# Mutations in a minibinder against Streptomyces Lsr2

The target was the Lsr2 protein from Streptomyces.

Target sequence: MPPVELPEDLITLQQAADEEGRRIEHLDGEEQNAQRRVWFNAAAEVHMAVTDWAREQGLNRYDVEKELRQRVRHVPHG

Starting binder sequence: SFSEKEKEERLQKISDELDNLFDEAEKKGFSKRELYGLLANSDGNLNVMIEEYKKIRNKLSSDKELKDKAQKLIDKIEEIKQ

Folding the sequences together gives this model.
Amino acid sequence: MPPVELPEDLITLQQAADEEGRRIEHLDGEEQNAQRRVWFNAAAEVHMAVTDWAREQGLNRYDVEKELRQRVRHVPHG
Amino acid sequence: SFSEKEKEERLQKISDELDNLFDEAEKKGFSKRELYGLLANSDGNLNVMIEEYKKIRNKLSSDKELKDKAQKLIDKIEEIKQ
Repeated sequence: MPPVELPEDLITLQQAADEEGRRIEHLDGEEQNAQRRVWFNAAAEVHMAVTDWAREQGLNRYDVEKELRQRVRHVPHG
Repeated sequence: SFSEKEKEERLQKISDELDNLFDEAEKKGFSKRELYGLLANSDGNLNVMIEEYKKIRNKLSSDKELKDKAQKLIDKIEEIKQ
């Protein structure tokens, strides 16, 4: 199977969605509710973009999302 | 019990079926964006994935055919979890 080169745009979208998610815990009340909606929309945008790209490449969305998360999120583990 | 390779293959198929289900739901007037927004970051955690799919099933509950298809996917994940 050829190596999968993730588009920079998908990586950027995933990073942006993760950043919006991290902002939620620093807010409260109405500002937190608004931020949850921003994060929800960002996450949906990532899933839709990944789905479209995976279909164009003949790849499985589950595999692409898994690889995207691994490349964007650093998880130190011994 | 399933090997890790068998679990991966089954999850890949379930994900394809979910994407097809979302296309079908969109044709019936549901929002694909709202449905995809219910997919949390499961990181392969089957319990989280089941809860996401239950939320999707509930979102589709006004259409029996879509609801039943979502339930079948939930059942398939439950079989992997065993």

All structures and binding outcomes described here were computed, and none was measured.

## Round 1: L11W and R33L

Binder L11, in helix 1, rested against target Y62, and binder R33, in helix 2, against target M48. The double variant was predicted to bind worse than the starting design, which remained the incumbent. W11 still met Y62, while L33 touched target A44 and M48. The bulk of tryptophan or the loss of arginine's charge may have been responsible.

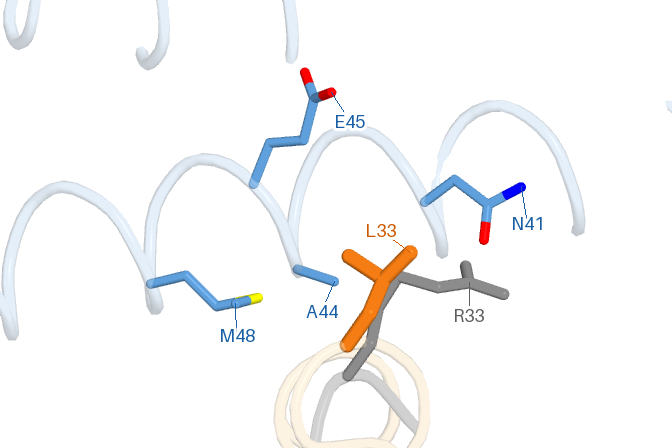
R33L near target N41, A44, E45 and M48, with the old side chain gray, the new one orange and target residues blue. Throughout, dashed lines are the polar contacts of just the one model drawn; some don't hold up in repeat predictions, and the text doesn't count them.

## Round 2: L38A

Binder L38, in helix 2, only grazed target F40. The modelled complex bearing L38A was tighter than the incumbent's, and the mutation was kept. A38 also made little contact, but binder E34 now lay against F40. The smaller side chain may have let its helix settle around this aromatic ring.

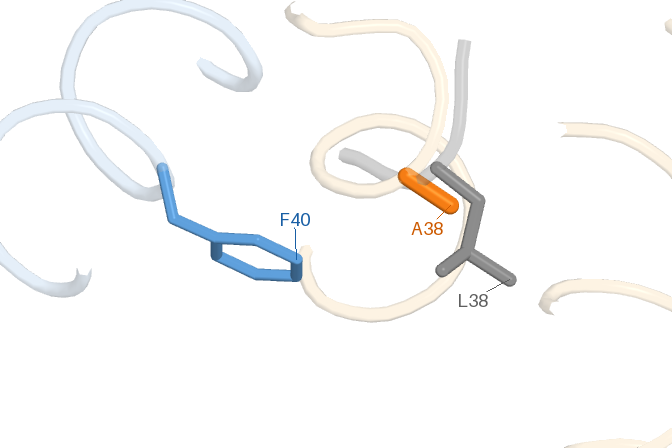
L38A beside target F40.

## Round 3: S15N and G44D

Binder S15, in helix 1, touched target Y62 and shared a backbone hydrogen bond with target R61; binder loop residue G44 brushed target R69. Predicted binding after both mutations was worse than the incumbent's. N15 added packing and another hydrogen bond with R61, and D44 formed a salt bridge with R69. Binder A40 also gained contact with target R73, and binder N41 with target Q14 and E65. These gains did not explain the decline.

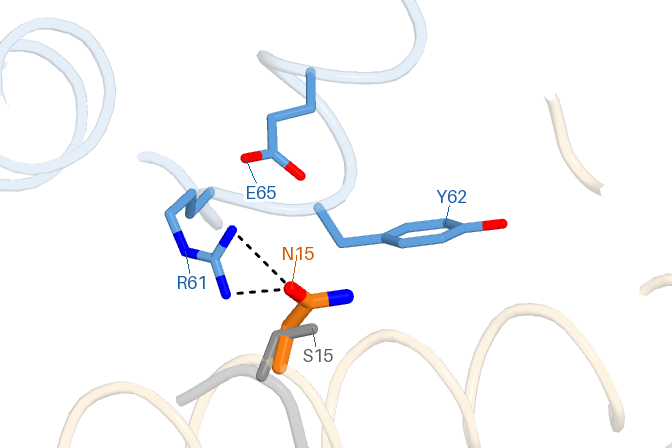
S15N with target R61, Y62 and E65.

## Round 4: S15N

Binder S15, next to target R61 and Y62, was now mutated alone. The variant was predicted to bind far worse than the incumbent. N15 touched both residues and hydrogen-bonded to R61, but the backbone bond disappeared. Asparagine may have fitted poorly in a space suited to serine, and the milder loss in round 3 suggested that G44D had partly compensated.

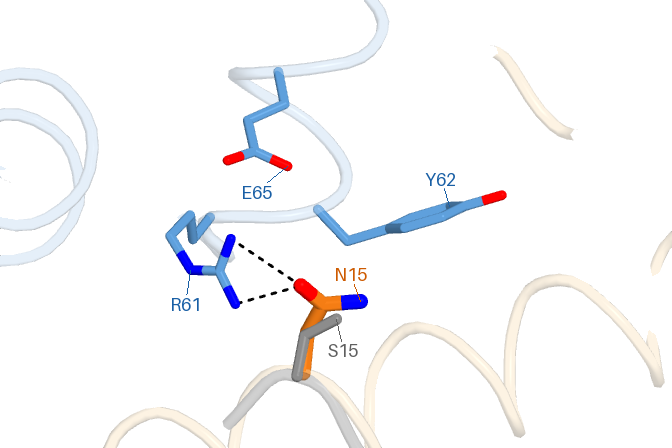
S15N alone, near target R61, Y62 and E65.

## Round 5: D23F

Binder D23, in helix 1, formed a salt bridge with target R55. The computed complex bearing D23F was looser than the incumbent's. F23 found no lasting partner, and binder K32 no longer sat near R55. Losing the salt bridge apparently outweighed any relief from separating those two positive charges.

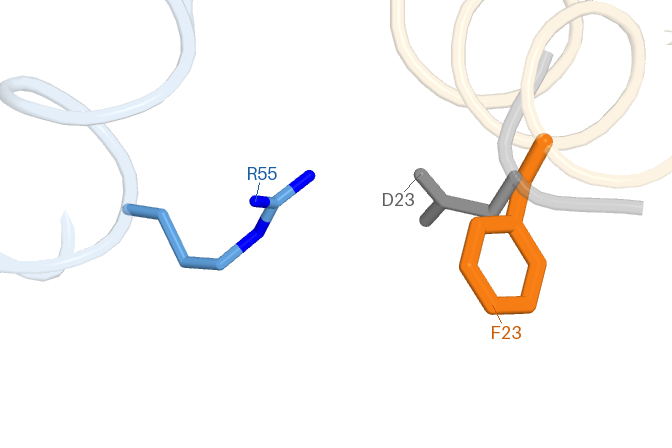
D23F and target R55.

## Round 6: A38L and R57Y

Binder A38 scarcely reached target F40, and binder R57, in helix 3, had no stable target contact. Binding after both mutations was predicted to be worse than the incumbent's. Neither new residue added contacts, and binder E34 lost its packing against F40. This mirrored round 2, pointing to the restored leucine, although Y57 may have contributed.

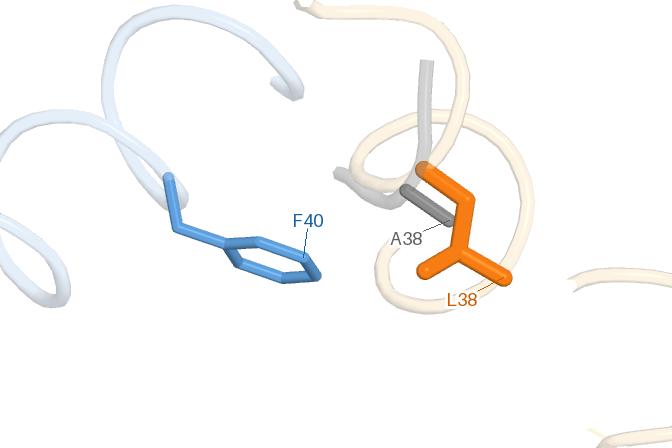
A38L next to target F40.

## Round 7: K32E and G37Y

In binder helix 2, K32 lay near the like-charged target R55, and G37 skimmed target F40 and A44. The double variant was predicted to bind far worse than the incumbent. It could not be placed reliably on the target, leaving its contacts unknown. Glutamate should in principle suit R55, whereas tyrosine might crowd the surface facing G37, but their effects could not be separated.

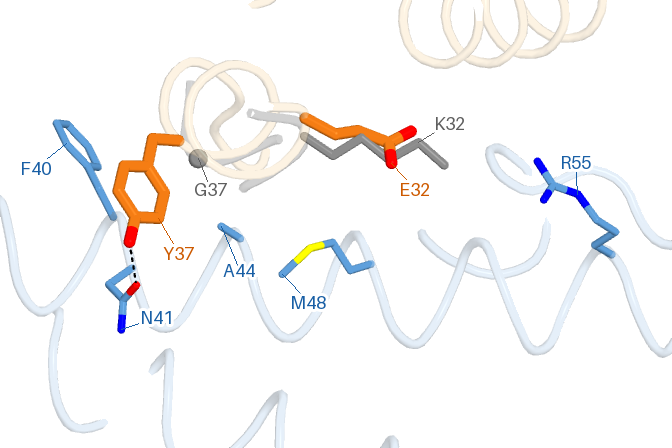
G37Y and K32E with target F40, N41, A44, M48 and R55.

## Round 8: D43T and G44D

In the binder loop, D43 formed a salt bridge with target R73, while G44 lightly touched target R69. The modelled complex bearing both mutations was tighter than the incumbent's, and both were carried forward. The salt bridge was lost, and T43 and D44 only grazed R69, but binder N41 and S42 gained backbone hydrogen bonds with R73. Moving the negative charge along by one position may have let the loop sit more favorably.

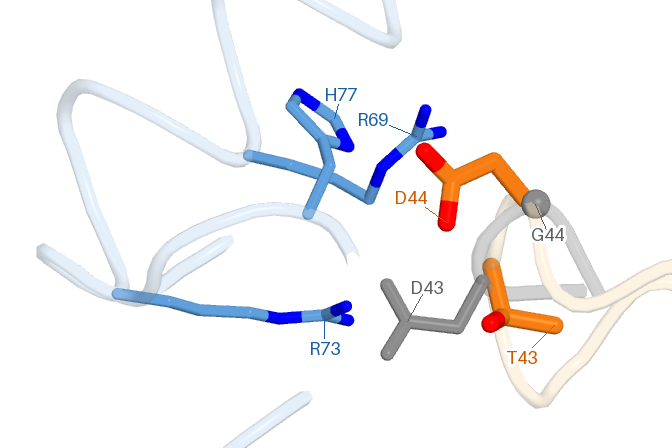
D43T and G44D near target R69, R73 and H77.

## Round 9: G37S and K59I

Binder G37 made marginal contact with target F40 and A44, and binder K59, in helix 3, leaned on F40. Computed binding after the two mutations was worse than the incumbent's. S37 and binder A40 now met F40, but I59 and binder E34 did not. E34 also lost a salt bridge with target R37, and binder Y36 left target T51. Gains at binder S15 and D44 apparently failed to offset these losses.

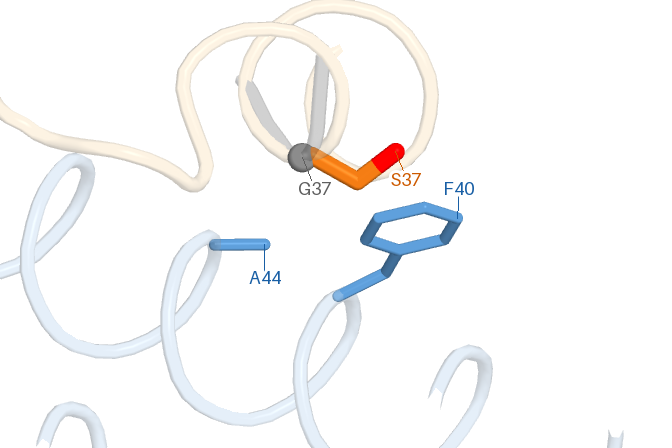
G37S beside target F40 and A44.

## Round 10: N41H

Binder loop residue N41 lay against target W39 and shared a backbone hydrogen bond with target R73. The N41H variant was predicted to bind worse than the incumbent. H41 kept the W39 contact but lost the bond. Binder S42 gained a hydrogen bond to target R69, while binder E34 and Y36 lost contacts with target R37 and A44, respectively. The larger ring may have displaced the loop.

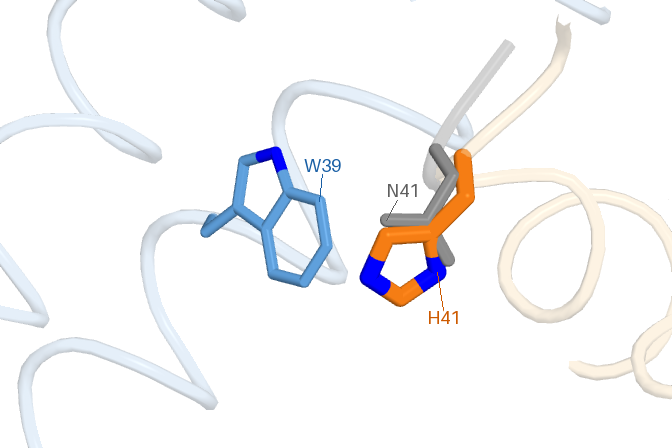
N41H with target W39.

## Round 11: Q12R

Binder Q12, in helix 1, touched target N60, Y62 and D63, hydrogen-bonding to D63 and, through backbone, to N60. The predicted complex bearing Q12R was about as tight as the incumbent's, and the mutation was not adopted. R12 kept the same neighbors and formed a salt bridge with D63, which no longer lay close to binder E8. One good polar interaction seemed simply to have replaced another.

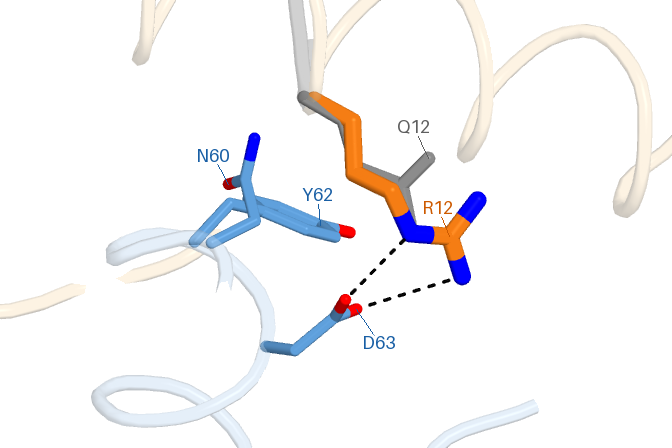
Q12R among target N60, Y62 and D63.

## Round 12: S15N

With the revised loop in place, binder S15 still contacted target R61 and Y62. Predicted binding after S15N was worse than the incumbent's. N15 again exchanged the backbone bond with R61 for another hydrogen bond and extra packing, and binder Y36 lost contact with target T51. The apparent preference for serine thus persisted even with binder D44 present.

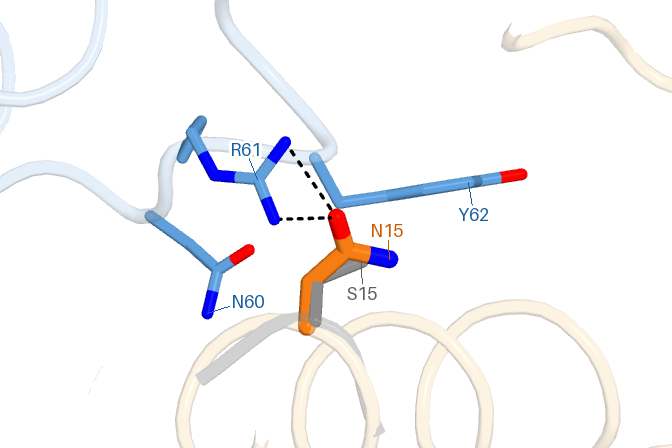
S15N near target N60, R61 and Y62.

## Round 13: D23Y and R33W

Binder D23 paired with target R55, and binder R33 rested on target M48. The double variant was predicted to bind far worse than the incumbent. Y23 made no stable contact, while W33 spread across target N41, A44, E45 and M48. Among other shifts, binder E34 lost both target R37 and F40. The broader aromatic contact probably could not repay the loss of two salt bridges.

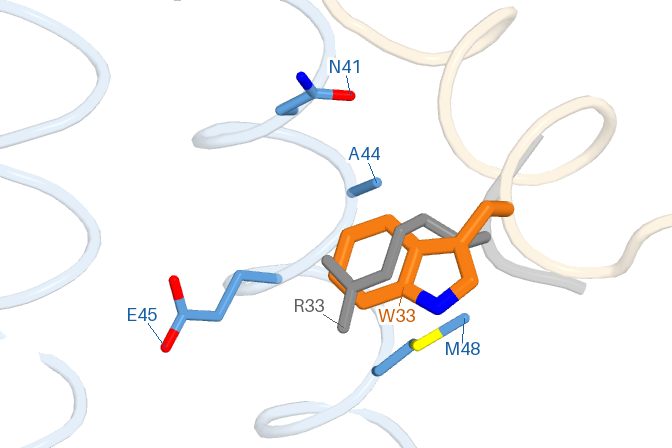
R33W with target N41, A44, E45 and M48.

## Round 14: K32E and S42W

Binder K32 sat near target R55, and binder loop residue S42 shared a backbone hydrogen bond with target R73. The complex bearing both mutations was predicted to be far looser than the incumbent's. No dependable binding geometry emerged. Tryptophan may have disrupted the loop, but the similar result in round 7 also cast suspicion on K32E, which was never tested alone.

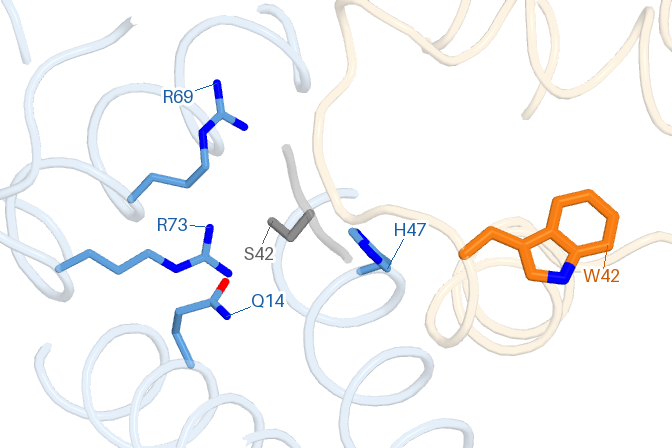
S42W, with the variant overlaid on the earlier design's pose, near target Q14, H47, R69 and R73.

## Round 15: Q12R and I77L

Binder Q12 contacted target N60, Y62 and D63, whereas binder I77, in helix 4, had no persistent target contact. Computed binding after both mutations was better than the incumbent's, and both were kept. R12 again formed a salt bridge with D63, L77 stayed off the interface, and binder D44 now packed against target R69. Since Q12R alone had been neutral, I77L probably helped indirectly, perhaps through helix packing, either by itself or together with R12.

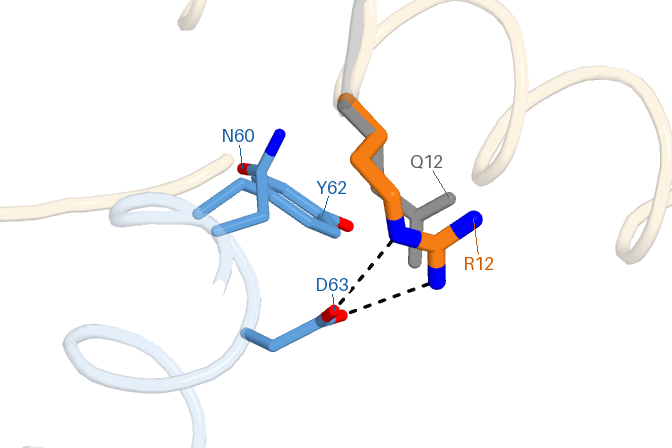
Q12R beside target N60, Y62 and D63.

## Round 16: D23N and A40M

Binder D23 formed its salt bridge with target R55, and binder loop residue A40 touched target W39. The double variant was predicted to bind worse than the incumbent. M40 reached target W39, F40 and A43 and gained a backbone hydrogen bond with W39, but N23 held no target contact. Asparagine resembles aspartate in size, so the lost pairing probably reflected the missing charge, though M40 may have shared responsibility for the outcome.

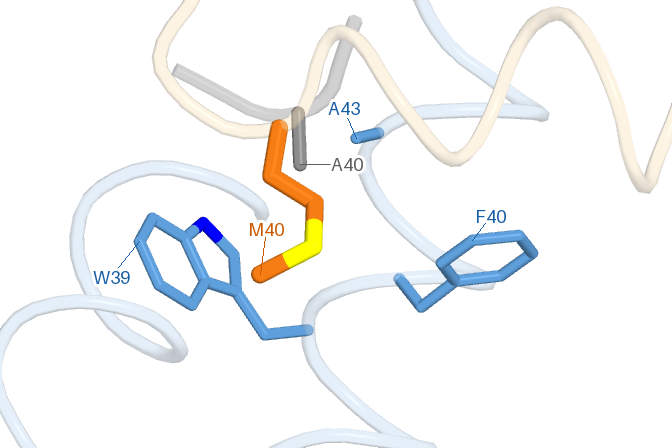
A40M with target W39, F40 and A43.

## Final design: Q12R, L38A, D43T, G44D and I77L

The best design arose in round 15. It had a confidently modelled interface and was predicted to bind far better than the starting design.

Final binder sequence: SFSEKEKEERLRKISDELDNLFDEAEKKGFSKRELYGALANSTDNLNVMIEEYKKIRNKLSSDKELKDKAQKLIDKLEEIKQ

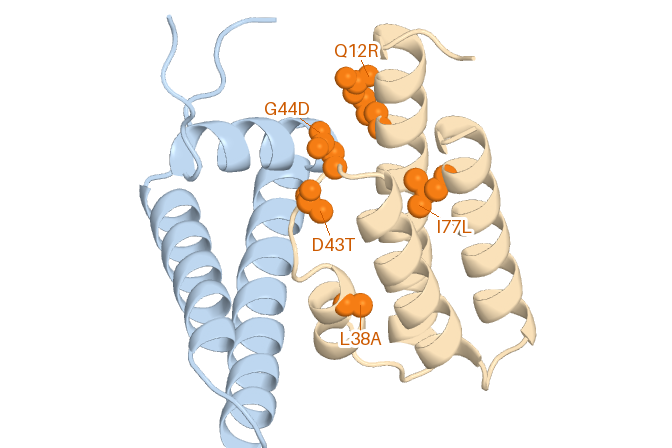
The whole final complex, with the target pale blue, the binder pale orange and side chains that differ from the start as orange spheres.

## What the predictions favored

In binder helix 1, the predictions favored complementary charges: E8, D19 and D23 paired with target K66, R61 and R55, respectively, while L11 rested on target Y62. Of these, only D23 was probed alone. Serine suited position 15, and either glutamine or arginine at position 12 served target D63.

In binder helix 2, Y36 and L39 packed around target H47, R33 paired with target E45, and E34 joined helix 3's K59 against target F40. Small residues were favored nearby, with alanine at 38 and, less certainly, glycine at 37. In the binder loop, A40 and N41 covered target W39, N41 and S42 made backbone hydrogen bonds with target R73, and acidic D44 paired with target R69.

The predictions argued against removing the binder's negative charge at 23, or placing asparagine at 15, leucine at 38 or histidine at 41. K32E and bulky replacements at 11, 33, 37, 40 and 42 were also disfavored, though only within double mutations. Extra contacts often failed to improve predicted binding, particularly when existing salt bridges or backbone hydrogen bonds were lost.